The target was MliC, a membrane-bound inhibitor of c-type lysozyme from Mesorhizobium sp. J18.

Target sequence: MAVILLSACVASTETAQDGAQPRFATYSCDDGTEMTVEAVQDKVHVVGPHGTEVELPASPPTQRSRYGTPPYALVIEGTEALWMVSGEVPVTCNR

Starting minibinder: NNMSRIARLRSIVILMQPIVKILRKAGLSKEEIKSIAKERIKELAPDDAEIRDIAINLIYDYINQ

Computed backbone of the complex, before any changes:
Amino acid sequence: MAVILLSACVASTETAQDGAQPRFATYSCDDGTEMTVEAVQDKVHVVGPHGTEVELPASPPTQRSRYGTPPYALVIEGTEALWMVSGEVPVTCNR
Amino acid sequence: NNMSRIARLRSIVILMQPIVKILRKAGLSKEEIKSIAKERIKELAPDDAEIRDIAINLIYDYINQ
């Protein structure tokens, strides 16, 4: 039985680029709500917990892990996210 | 401990918001409150510069309101 290096089945790496932040993601939040985040150019369109709908720029502009326009902020780290509305308890969300 | 970075960031924010409120009531200026908050956040996350930077910016936005 010859082992062939031509295991093209191993080259099935179409998922290669990641577990990176998808262009559109739905999060389940710890307060029982849902949040959706969609990348739109340099911003994210967020439908937040309790139905808040906003577009948030990267802040600072060169950082892809934090988005915000007061009073709203969104921090994304891996499959986790932190949603903030100023003066309210921050909400942890997971995808 | 086993706290995720997001959970850690949330804990810092939850701690810092009431501190900012107290300092405002005490009559400190925004710049004074920012300086105090920055030092406190450095104490809370001495091992993770990225978490410190994110937390500082979140709390500065809160202070500026």

All structures and changes in binding described here were predicted by computation, and none was measured.

## Design 1: I6Y

With I6Y, predicted binding went down sharply. In the binder's first helix, Ile6 had nestled among the target's strand residues Val75, Glu77, Glu80, Ala81 and Leu82. The mutant could not be placed reliably, perhaps because the aromatic ring fitted this site poorly.

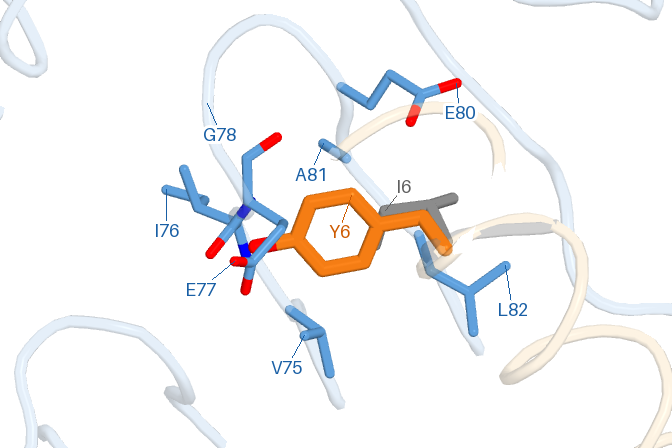
I6Y overlaid on the template's pose, with the old side chain gray, the new one orange and target residues, including Val75, Glu77 and Leu82, blue. The close-ups each come from a single predicted structure, whose polar contacts are dashed; a bond that most other predictions lack is treated as absent in the text.

## Design 2: R10L

Within the binder's first helix, R10L decreased predicted affinity. Arg10 had rested against the target's Leu82 and Pro90 and hydrogen-bonded to the Pro90 backbone. Leucine left the binding mode uncertain, suggesting that hydrophobicity could not replace a long, positively charged side chain.

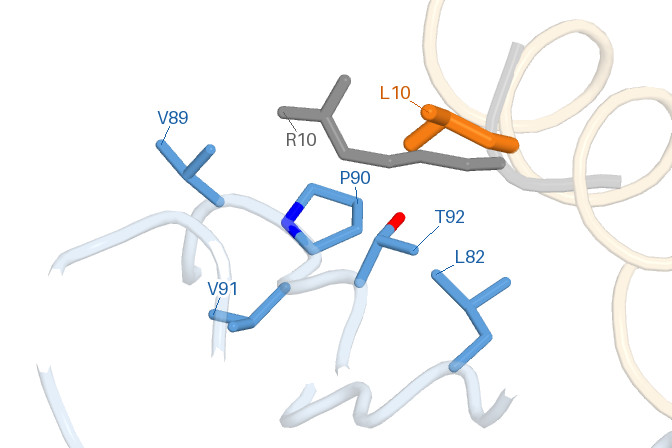
R10L beside target residues Leu82, Pro90 and Thr92.

## Design 3: L9F

Modelled affinity after L9F stood below that of the template, the best design so far. Leu9, in helix 1, had met the target's Val75 and Leu82. No dependable complex emerged with phenylalanine, whose rigid ring may have crowded this hydrophobic patch.

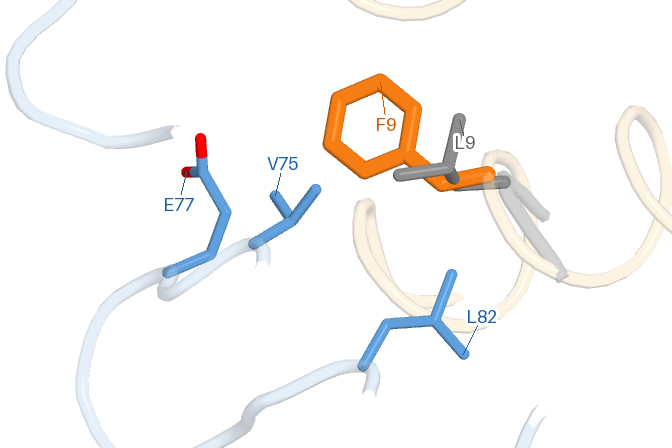
L9F with target residues Val75, Glu77 and Leu82.

## Design 4: I6A, V13K, D61E, Y62A

With I6A, V13K, D61E and Y62A together, computed binding went down. The binder's Val13 had touched the target's Met84 and Pro90, and Tyr62 its Ser86, while Asp61 had no steady partner. The new pose was uncertain. Trimming Ile6 or placing lysine against hydrophobic residues could have hurt, but neither was isolated.

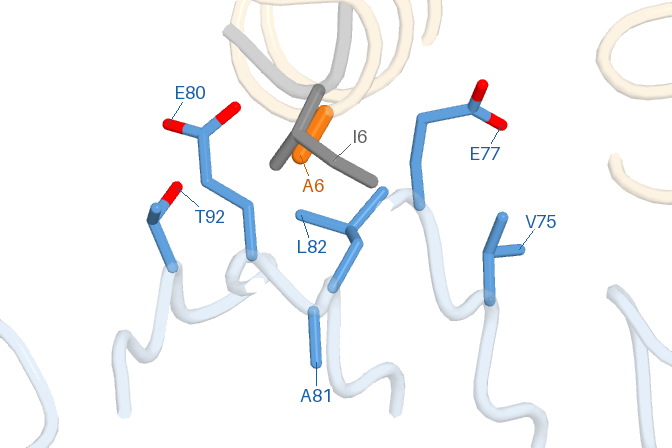
I6A overlaid on the template's pose, near target residues Val75, Ala81 and Leu82.

## Design 5: I6Q

The binder's I6Q mutation greatly decreased its expected affinity. Isoleucine's contacts around the target's Val75 and Leu82 gave way to an unresolved binding mode. A polar amide is costly to bury and was probably a poor substitute for branched hydrocarbon.

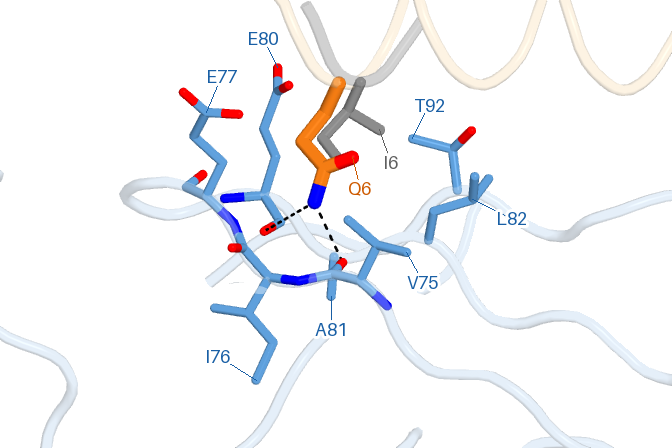
I6Q among target residues Val75, Glu77, Glu80 and Leu82.

## Design 6: Y62V

Predicted affinity after Y62V stood far above the template's, and the mutation was carried forward. In helix 3, Tyr62 had leaned on the target's Ser86, whereas valine met Pro71 and Ala73. The binder's Gln17 gained a hydrogen bond to the target's Glu88 backbone and its Ile63 reached Met84, although its Gln65 left Pro71. The smaller side chain may have let the helices settle closer to the target.

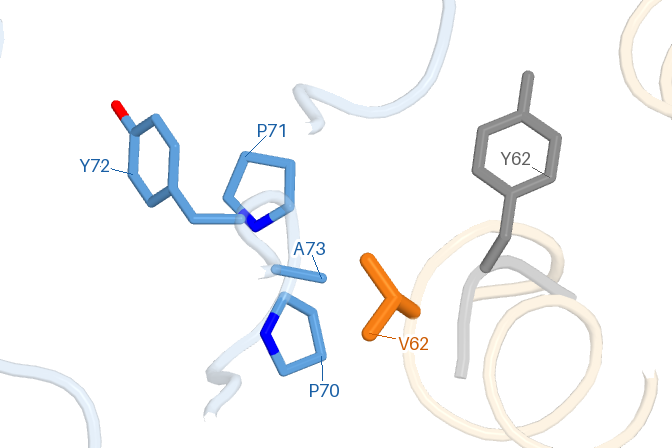
Y62V near target residues Pro71 and Ala73, with the old binder overlaid on the new pose.

## Design 7: S4R, R10M, I14M, E50F

On combining S4R, R10M, I14M and E50F, predicted binding fell steeply. The binder's Ser4 had hydrogen-bonded to the target's Glu80, Arg10 and Ile14 had both touched the target's Pro90, and Glu50 had lacked a steady contact. The mutant found no convincing placement, possibly because several anchors changed at once.

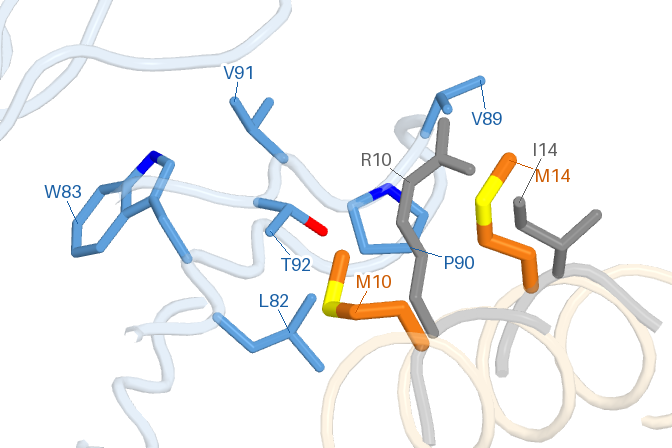
R10M and I14M overlaid on the template's pose, near target residues Leu82 and Pro90.

## Design 8: I6F, R10K, I54Q, I63L

Within the binder, I6F, R10K, I54Q and I63L greatly decreased modelled affinity. The pose shifted: Phe6 lacked the contact with the target's Leu82, and Gln54 lost the target's Val75 and only grazed Arg66. Lys10 formed a salt bridge to the target's Glu80 and Leu63 added packing, but the binder's Ser4, Arg5 and Leu9 all lost interactions. The gains apparently did not offset the disruption.

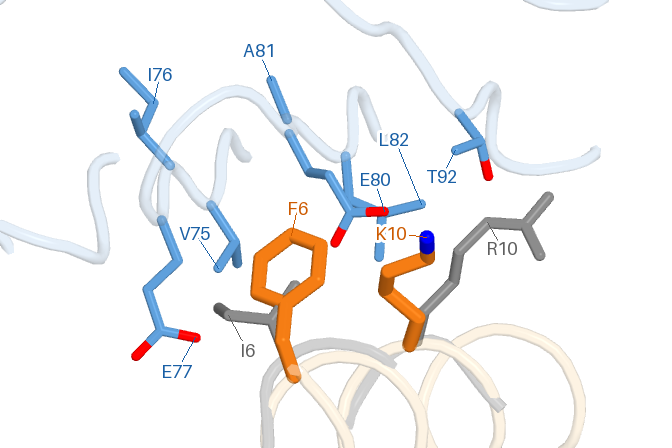
I6F and R10K near target residues Glu80, Leu82 and Thr92, with the old binder overlaid on the new pose.

## Design 9: I19L

Computed affinity after I19L stood above the template's, so it was kept alongside Y62V. Neither residue at this helix 1 position touched the target steadily, leaving the gain without a direct explanation. Elsewhere, the binder's Asp61 reached the target's Pro70 and its Gln65 moved from Pro70 to Ser86, while its Val62 and Ile63 left Ala73 and Met84.

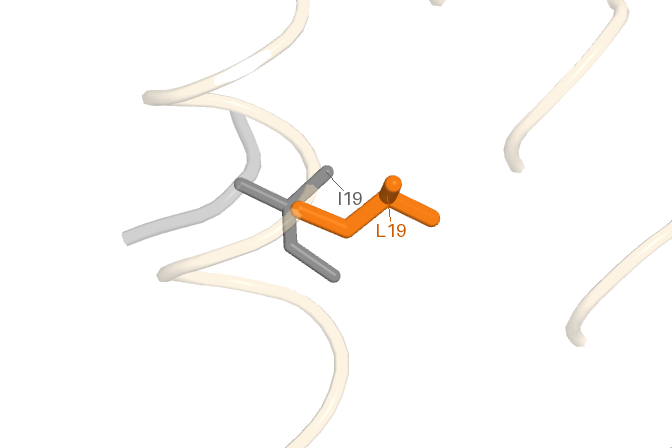
I19L, with no target residue close enough to draw.

## Design 10: I6V, Q17M, E50Y, L58I

With I6V, Q17M, E50Y and L58I, expected binding dropped a long way. The shorter Val6 no longer reached the target's Val75 or Ala81, and Met17 could not hydrogen-bond to its Gly87 and Glu88 backbone. Tyr50 gained a hydrogen bond to the target's Glu77 and Ile58 touched its Arg66, seemingly too little compensation.

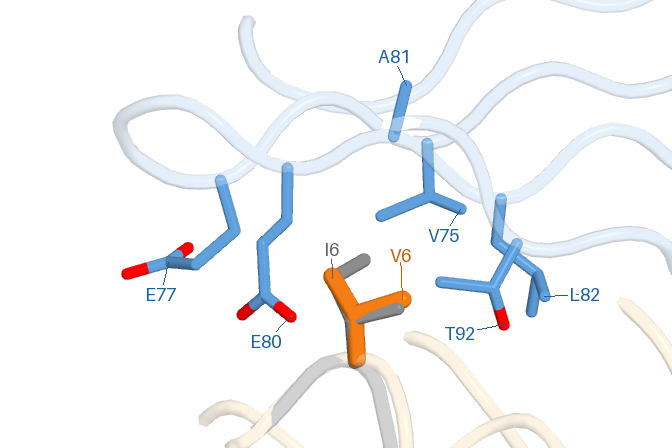
I6V with target residues Val75, Ala81 and Leu82.

## Design 11: P18G, I51L, D53E, N57D

Together, P18G, I51L, D53E and N57D increased the binder's predicted affinity, and all joined the template. In helix 3, Asn57 had simply rested against the target's Arg66, whereas the negatively charged Asp57 formed a salt bridge, replacing one from the binder's Asp61. That pairing was a plausible cause but was not tested alone. Glu53 only brushed Arg66, and Gly18 and Leu51 made no steady target contact.

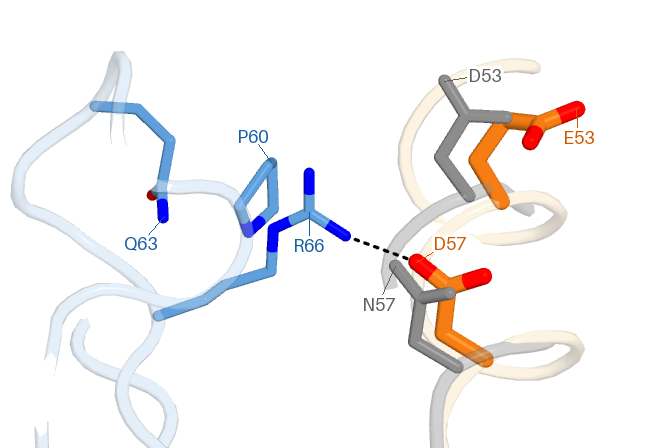
N57D and D53E near target residues Pro60, Gln63 and Arg66.

## Design 12: M3I, K34E, A49P, L58K

Modelled affinity after M3I, K34E, A49P and L58K stood far below the template's. Of these positions, only 58, in helix 3, contacted the target steadily. Lysine retained leucine's contact with the target's Met84 and added hydrogen bonds to Ser86 and the Pro71 backbone. Partly burying a charge may have outweighed those bonds, though the other mutations could have contributed.

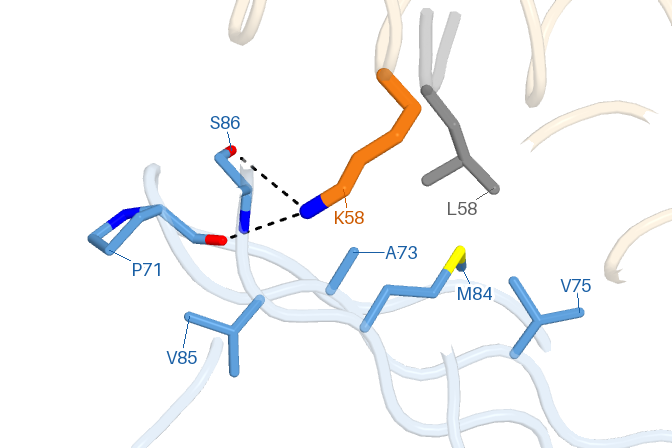
L58K among target residues Pro71, Met84 and Ser86.

## Design 13: Q17F

With Q17F, computed binding went down heavily. From helix 1, Gln17 had hydrogen-bonded to the backbone of the target's loop at Gly87 and Glu88. Phenylalanine merely skimmed that loop, suggesting that the exposed backbone needed a polar partner.

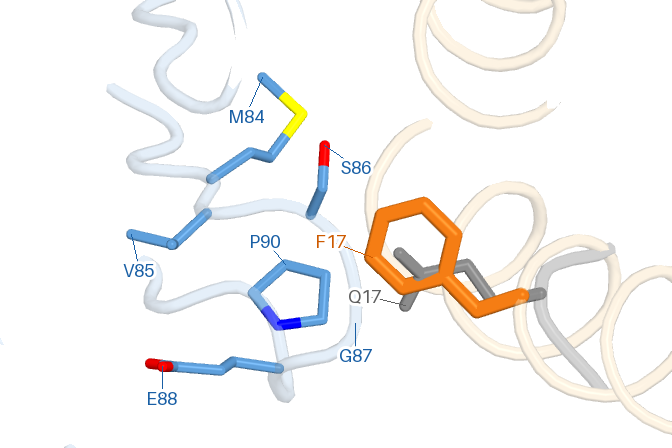
Q17F near target residues Val85, Gly87, Glu88 and Pro90.

## Design 14: R10K

Within the binder, R10K left predicted affinity about the same, and the template kept arginine. Lysine still touched the target's Pro90 but lost the backbone hydrogen bond and the Leu82 contact. Read alongside R10L, this suggested that length or positive charge mattered more than that particular bond.

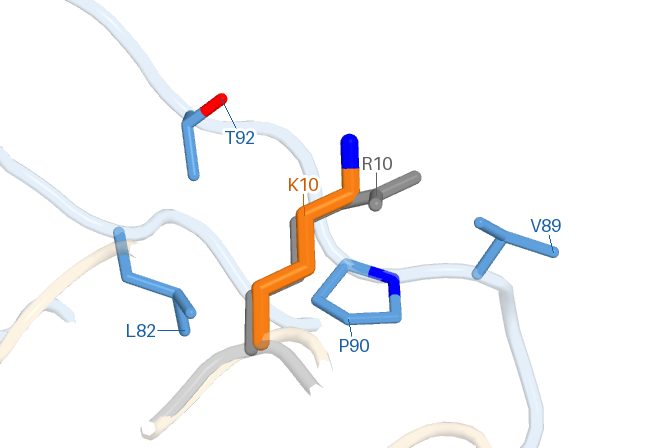
R10K beside target residues Leu82 and Pro90.

## Design 15: V62I

Expected affinity after V62I stood below the template's. Val62 by now lay against the target's Ser86, whereas isoleucine held no steady contact. The binder's Gln17 also lost the target's Gly87, and its Asp61 lost Pro70. Even one extra carbon may have altered how helix 3 sat.

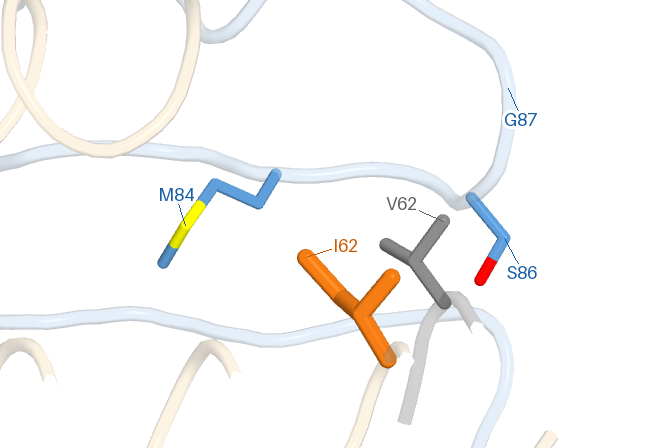
V62I with target residues Met84, Ser86 and Gly87.

## Design 16: L58A

With L58A, modelled binding fell sharply. Leu58 had pressed against the target's Met84, which alanine scarcely reached. The binder's Val13 also lost Met84, and its Gln17 lost Gly87, so leucine's bulk probably supported the surrounding interface.

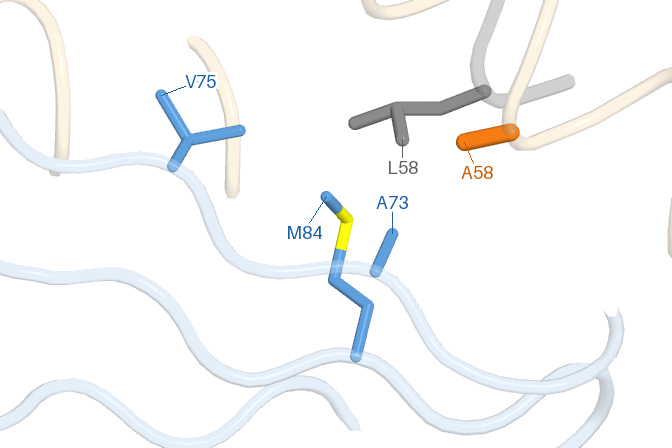
L58A near target residues Ala73, Val75 and Met84.

## Design 17: L58I

The binder's L58I mutation greatly decreased its predicted affinity. Isoleucine kept the target's Met84 and added Arg66, but the binder's Ile54 lost Arg66 and its Gln17 lost Gly87, despite new polar contacts from its Asp61 and Gln65. Since the isomers match in size, branching next to the backbone was the likely problem.

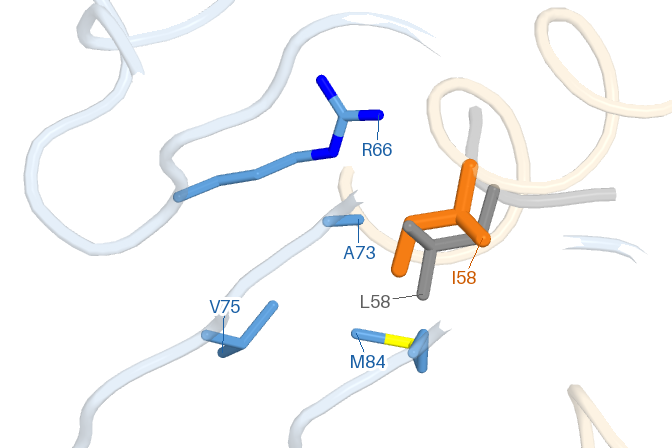
L58I among target residues Arg66, Val75 and Met84.

## The final design

Design 11 was the best overall, with predicted binding far above that of the start. It carried P18G, I19L, I51L, D53E, N57D and Y62V.

Final sequence: NNMSRIARLRSIVILMQGLVKILRKAGLSKEEIKSIAKERIKELAPDDAELREIAIDLIYDVINQ

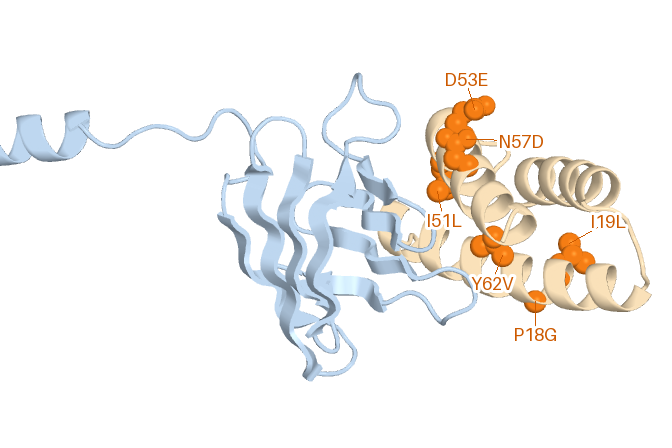
The final complex, with the target pale blue, the binder pale orange and side chains that differ from the start as orange spheres.

The predictions favored closely fitted aliphatic side chains over the target's Val75, Leu82 and Met84: the binder's Ile6, Leu9 and Leu58, flanked by Val13, Ile14 and Ile54, which were never varied alone. Around that core, they favored a compact valine at 62, glutamine at 17 for the target's loop backbone, and arginine or lysine at 10. The binder's Ser4, Arg5 and Asp57 supplied polar partners for the target's Glu80, Glu77 and Arg66, though their separate contributions remained untested. Leucine at 19 helped without a steady target contact.

The predictions argued against aromatic rings at binder positions 6, 9, 17 and 62, a polar residue at 6, leucine at 10, and shrinking or rebranching Leu58. Added contacts were no guarantee of better predicted binding when existing ones were disturbed.